# Reshaping a nanobody against a DUF3572 family protein

The target is a DUF3572 family protein from Sphingosinicellaceae: MGQGGHERTAPPAEGAANEAWDVLMLRALAVIVAEEHLRSRFLALTGYTPHDLVARAGRPDLRHAVADFLAGHEPDLRFVAARLGLEPRRLCAPC

The starting nanobody, numbered sequentially along its chain: QVQLVESGGGLVQAGGSLRLSCAASGFTDPILFVYWYRQAPGKEREWVAAILLVFDATEYADSVKGRFTISRDNAKNTVYLQMNSLKPEDTAVYYCYVISPRDYWGQGTQVTVSA

All structures and outcomes here are unverified predictions from a structural model, not measurements.

## 1. What does glutamate in place of Asp103 do?

Prediction: The modelled interaction is essentially unchanged, so the starting design stays. In the binder's CDR3 loop, either acid only grazes the target's Val23 and Arg27, with the longer glutamate also brushing Pro11.

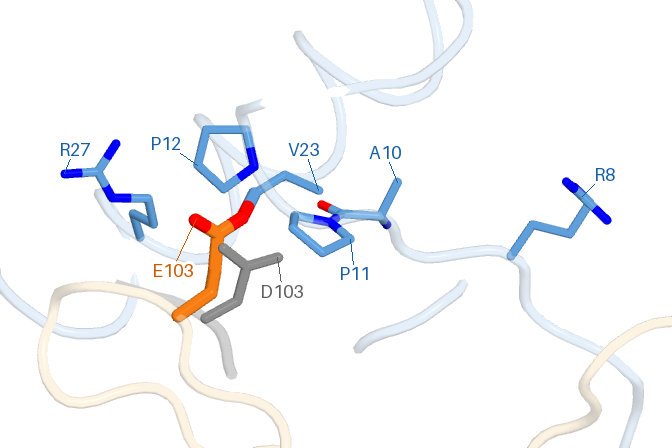
Glutamate in place of Asp103 near the target's Pro11, Val23 and Arg27, with the old side chain gray, the new one orange and target residues blue. These views use one predicted model apiece and draw its polar contacts as dashes; only those that persist from model to model count as bonds in the text.

## 2. How about serine in place of Asp103?

Prediction: This mutant is about as likely to bind, by the model, and is not kept. The binder shifts and serine makes no lasting contact, suggesting that the negative charge contributes little.

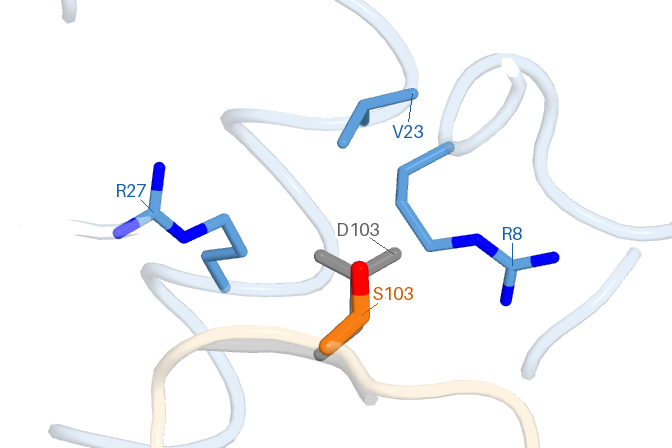
Serine in place of Asp103, with the target's Val23 and Arg27.

## 3. What happens with tyrosine in place of Phe55?

Prediction: The modelled interaction holds level, and phenylalanine stays. This CDR2 ring rests against the target's Arg39 and Pro50. In a shifted pose, tyrosine also hydrogen-bonds to Arg39 and reaches Leu43, without evident benefit.

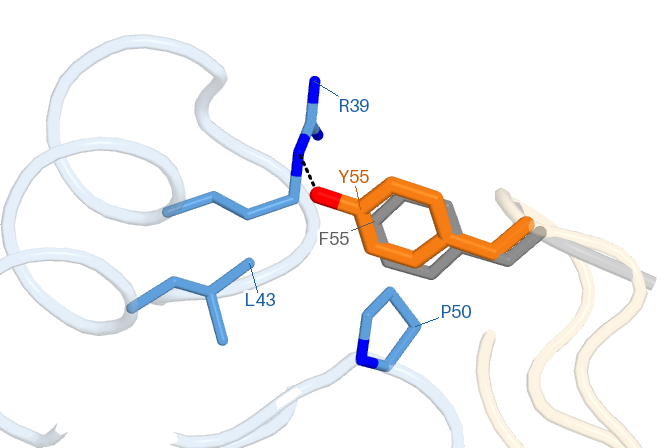
Tyrosine in place of Phe55, with the target's Arg39, Leu43 and Pro50.

## 4. What about threonine in place of Tyr97?

Prediction: The mutant is less likely to bind, by the model, and is dropped. It cannot be placed confidently on the target. Tyr97, in CDR3, has no stable target contact to lose, so contacts do not explain this.

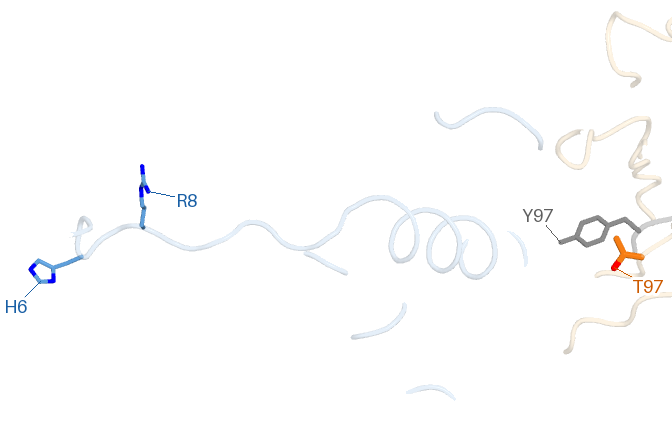
Threonine in place of Tyr97, with the target's His6 and Arg8.

## 5. How does arginine in place of Phe55 fare?

Prediction: The modelled interaction gets weaker, so phenylalanine stays. No reliable pose emerges. The substitution removes the ring lying against the target's Arg39 and Pro50, and its positive charge may repel Arg39.

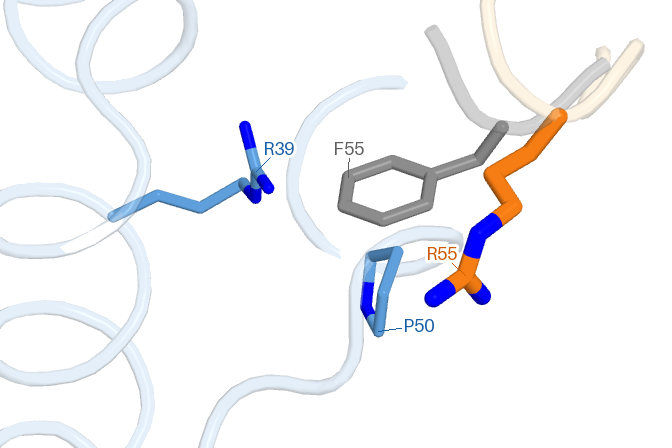
Arginine in place of Phe55, with the target's Arg39 and Pro50.

## 6. What does glutamine in place of Leu32 do?

Prediction: The modelled interaction gets much stronger, making this the best design so far. In CDR1, glutamine keeps leucine's contacts with the target's Ala30 and Ala34 and adds Val33. The binder shifts, and its Pro101 backbone gains a hydrogen bond to the target's Arg27. A longer, unbranched side chain may let the binder settle better against this helix.

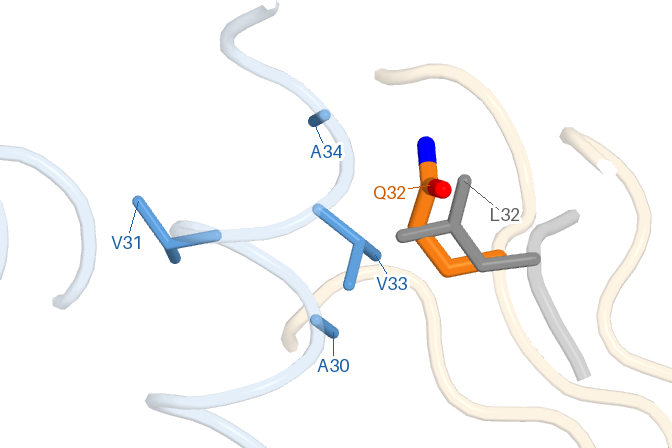
Glutamine in place of Leu32, with the target's Ala30, Val33 and Ala34.

## 7. What comes of valine in place of Thr58?

Prediction: The modelled interaction barely moves, and threonine stays. Threonine, in CDR2, skims the target's His51 and Val54. Valine hydrogen-bonds to His51 through its backbone, which needs no particular side chain.

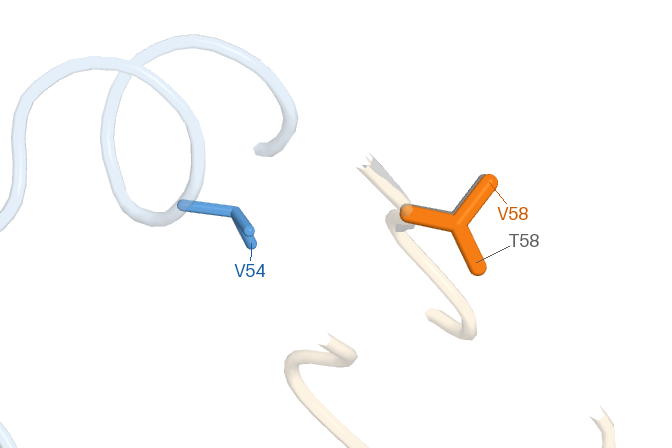
Valine in place of Thr58, with the target's Val54.

## 8. And alanine in place of Pro101?

Prediction: This mutant is more likely to bind, by the model, and becomes the best design so far. Alanine gives up proline's packing against the target's Val31 and Leu84 but keeps the backbone bond to Arg27. Removing the rigid ring may let CDR3 relax.

Elsewhere, the binder's Pro30 meets the target's Ala34, and framework residues Tyr37 and Arg45 reach the target's Ala13. The binder's Leu52 and Ala57 loosen from the target's Val54 and Pro50, respectively.

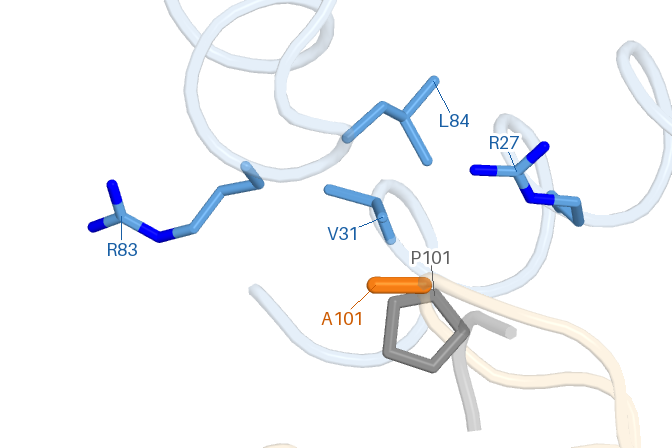
Alanine in place of Pro101, with the target's Arg27, Val31 and Leu84.

## 9. What about aspartate in place of Ala57, with methionine in place of Tyr97?

Prediction: The modelled interaction gets much weaker, and both substitutions are dropped. In CDR2, aspartate turns alanine's glancing contact with the target's His51 into hydrogen bonding. Methionine loses tyrosine's faint touch on the target's Val23, while the binder's Tyr37 and Arg45 leave the target's Ala13. The cost could come from burying a charge, removing the ring, or both.

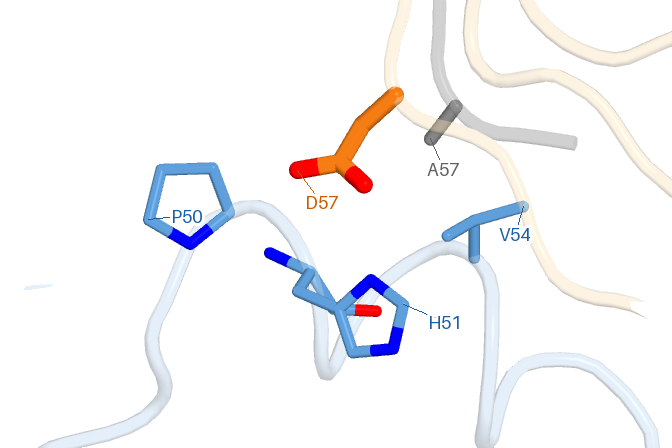
Aspartate in place of Ala57, with the target's Pro50, His51 and Val54.

## 10. How does serine in place of Ala57 compare?

Prediction: Binding is about as likely, by the model, so alanine stays. Serine packs against the target's Val54, which alanine only brushes. Either small, uncharged side chain seems to fit.

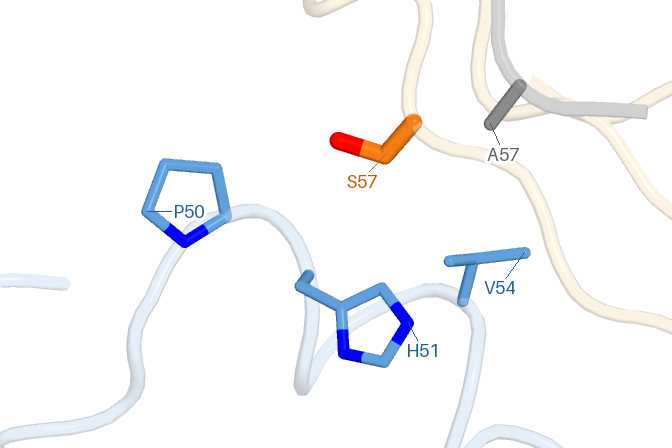
Serine in place of Ala57, with the target's Pro50, His51 and Val54.

## 11. What happens with glutamine in place of Ala101?

Prediction: The modelled interaction stays much the same, and alanine remains. Glutamine preserves the backbone bond to the target's Arg27 and reaches Arg83, while the binder's Pro30 leaves the target's Ala34. Smallness alone therefore seems not to explain alanine's advantage over proline.

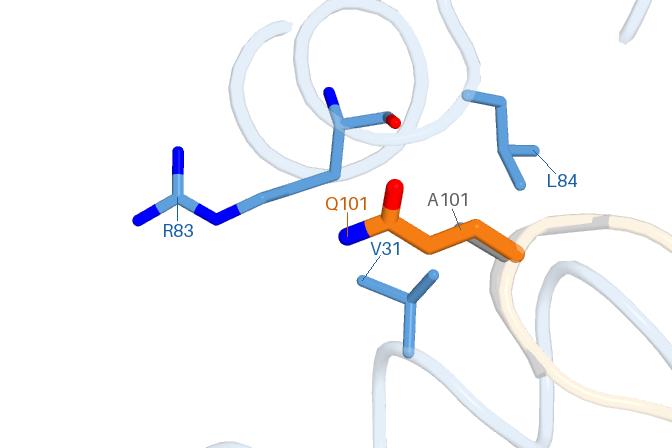
Glutamine in place of Ala101, with the target's Val31, Arg83 and Leu84.

## 12. What about leucine in place of Val54, with tyrosine in place of Glu59?

Prediction: The mutant is roughly as likely to bind, by the model, and neither CDR2 substitution is kept. Leucine retains the target's Arg39 but loses Val33. Tyrosine covers the same target patch as glutamate, without the hydrogen bond to His51. New packing elsewhere, including the binder's Phe33 against the target's Leu53, may compensate.

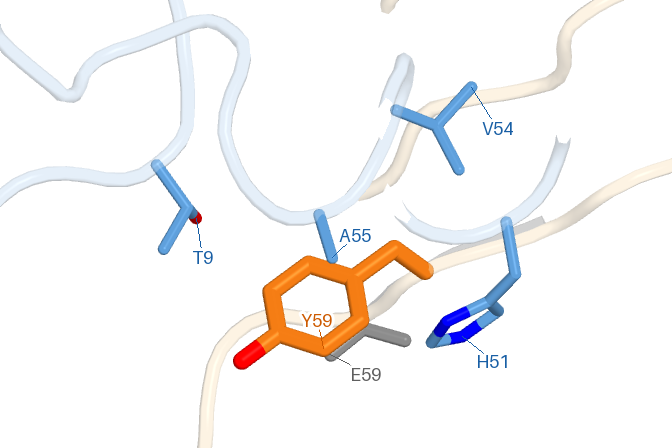
Tyrosine in place of Glu59, with the target's Thr9, His51, Val54 and Ala55.

## 13. What comes of phenylalanine in place of Tyr35, with glutamate in place of Asp103?

Prediction: The modelled interaction gets stronger, and both substitutions enter the best design so far. Lacking the hydroxyl, the CDR1 ring stays on the target's Pro11 and trades Ala10 for Ala57, a nonpolar setting that plausibly suits phenylalanine. Glutamate packs against the target's Val23 as aspartate does, and contacts with the target's Ala13 fall away.

Glutamate alone makes no difference in mutant 1, which hints at phenylalanine, but that substitution is never tested alone.

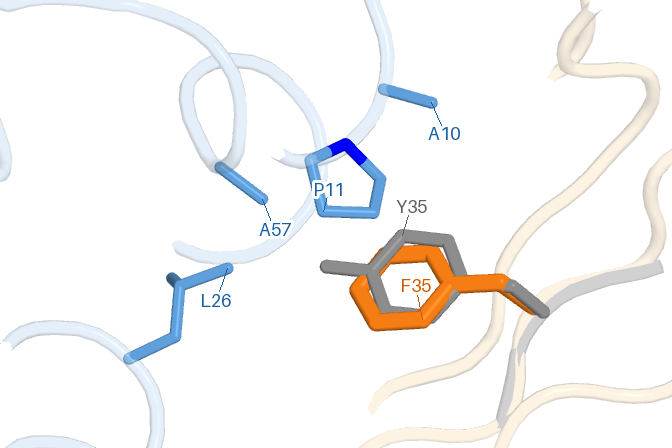
Phenylalanine in place of Tyr35, with the target's Ala10, Pro11 and Ala57.

## 14. How about phenylalanine in place of Leu52, with asparagine in place of Arg102?

Prediction: Binding becomes less likely, by the model, and the pair is dropped. The CDR2 ring extends from the target's Leu53 to Val33 and Pro50. In CDR3, asparagine hydrogen-bonds to the target's Arg27, which arginine only grazes. However, the binder's Val54 loses the target's Val33, and its Ile99 loses Arg27. Either substitution could be responsible.

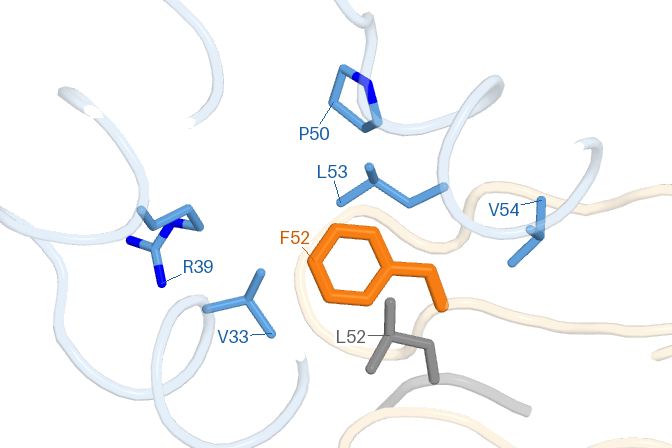
Phenylalanine in place of Leu52, with the target's Val33, Pro50 and Leu53.

## 15. What does valine in place of Glu59 do alongside tryptophan in place of Ser100?

Prediction: The modelled interaction gets far weaker, so neither is kept. Valine packs against the target's Val54 and Ala55 but loses the hydrogen bond to His51. Tryptophan adds bulk to CDR3 yet, like serine, only skims the target's Arg27 and Ala30. Mutant 12 tolerates losing the same bond, so that loss may not be the whole explanation.

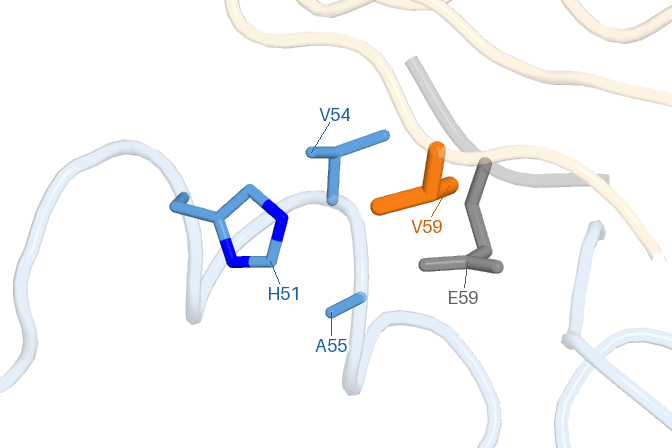
Valine in place of Glu59, with the target's His51, Val54 and Ala55.

## 16. What about leucine in place of Ile51?

Prediction: The modelled interaction is about even, and isoleucine stays. Both isomers make only marginal contact from CDR2 with the target's Val54. The binder's Phe33 and Phe35 newly meet the target's Leu26, to no clear advantage.

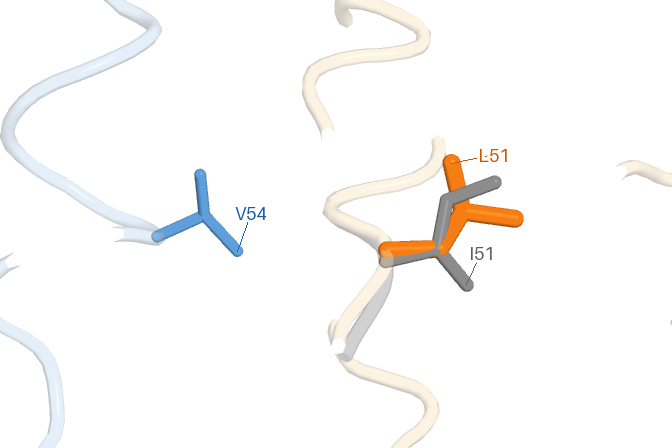
Leucine in place of Ile51, with the target's Val54.

## 17. How does tyrosine in place of Leu52 fare?

Prediction: This mutant is less likely to bind, by the model, so leucine stays. Like phenylalanine in mutant 14, tyrosine spreads across the target's Val33, Pro50 and Leu53. The binder's Val54 loses the target's Val33 and Arg39, and its Ile99 again loses Arg27. A ring here appears to crowd out its neighbours' contacts.

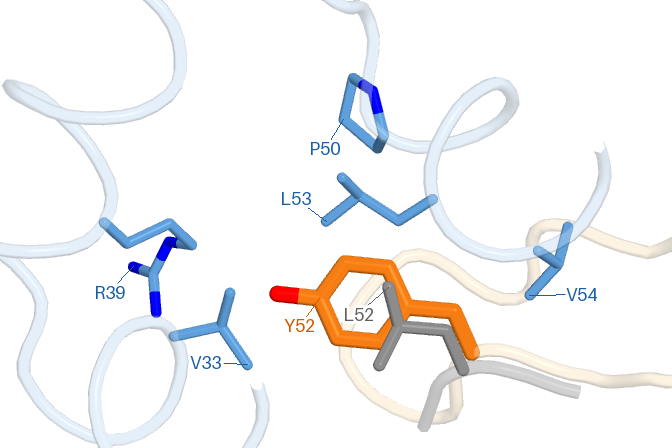
Tyrosine in place of Leu52, with the target's Val33, Arg39, Pro50 and Leu53.

## 18. What happens with phenylalanine in place of Gln32 and tyrosine in place of Glu59?

Prediction: The mutant is far less likely to bind, by the model, and is discarded. It has no dependable pose. Since mutant 12 accommodates tyrosine, phenylalanine may be too bulky against the target's Ala30, Val33 and Ala34, though the pairing leaves this uncertain.

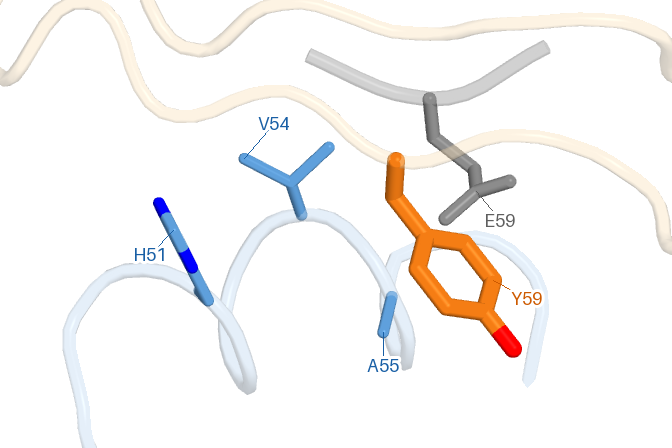
Tyrosine in place of Glu59, with the target's His51, Val54 and Ala55.

## 19. What about tryptophan in place of Phe55, with aspartate in place of Glu103?

Prediction: The modelled interaction shows no real change, and neither is adopted. Tryptophan keeps the target's Arg39 and Pro50 and adds Val33, Leu43 and Leu53, while the binder's Phe33 loses the target's Ala30. Either acid packs against the target's Val23.

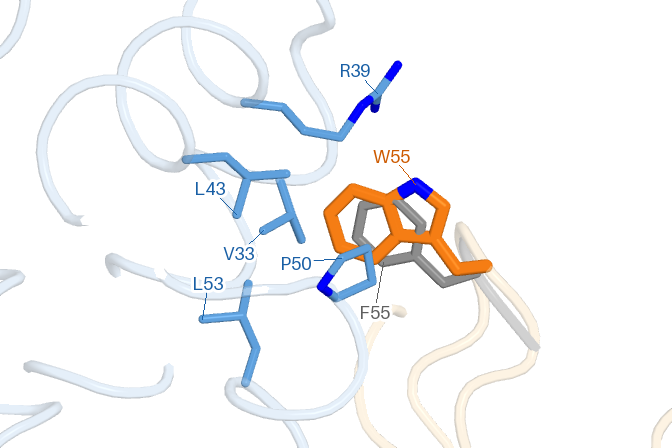
Tryptophan in place of Phe55, with the target's Val33, Arg39, Leu43, Pro50 and Leu53.

## What does this target want from a binder?

The best design overall is mutant 13, carrying Gln32, Phe35, Ala101 and Glu103. By the model, it is far more likely to bind than the starting nanobody.

Its sequence: QVQLVESGGGLVQAGGSLRLSCAASGFTDPIQFVFWYRQAPGKEREWVAAILLVFDATEYADSVKGRFTISRDNAKNTVYLQMNSLKPEDTAVYYCYVISAREYWGQGTQVTVSA

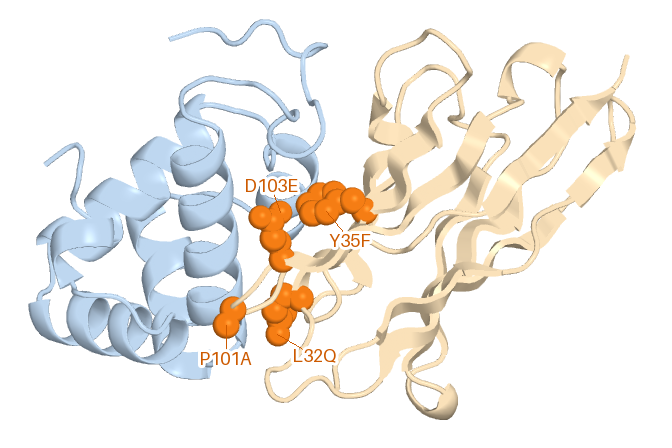
The final complex, with the target pale blue, the binder pale orange and side chains that differ from the start as orange spheres.

Along the target helix spanning Val23 to Ala34, the predictions favor a binder with glutamine at 32, nonpolar packing from Phe33 and Ile99, and alanine or glutamine at 101, whose backbone bonds to the target's Arg27. Either acid serves at 103. The binder's Phe35, Tyr37 and Trp47 lay aromatic rings along the target's loop from Thr9 to Pro11.

In CDR2, they favor leucine at 52 against the target's Leu53, an aliphatic residue at 54 and an aromatic ring at 55 against the target's Arg39, and a small, uncharged residue at 57. The binder's Glu59 and Thr58 backbone hydrogen-bond to the target's His51.

The predictions argue against arginine at 55, rings at 52, proline at 101 and threonine at 97. Phenylalanine at 32, aspartate at 57, methionine at 97, valine at 59 and tryptophan at 100 are suspect only from paired substitutions. Extra contacts alone often bring no predicted gain, especially when they displace existing ones.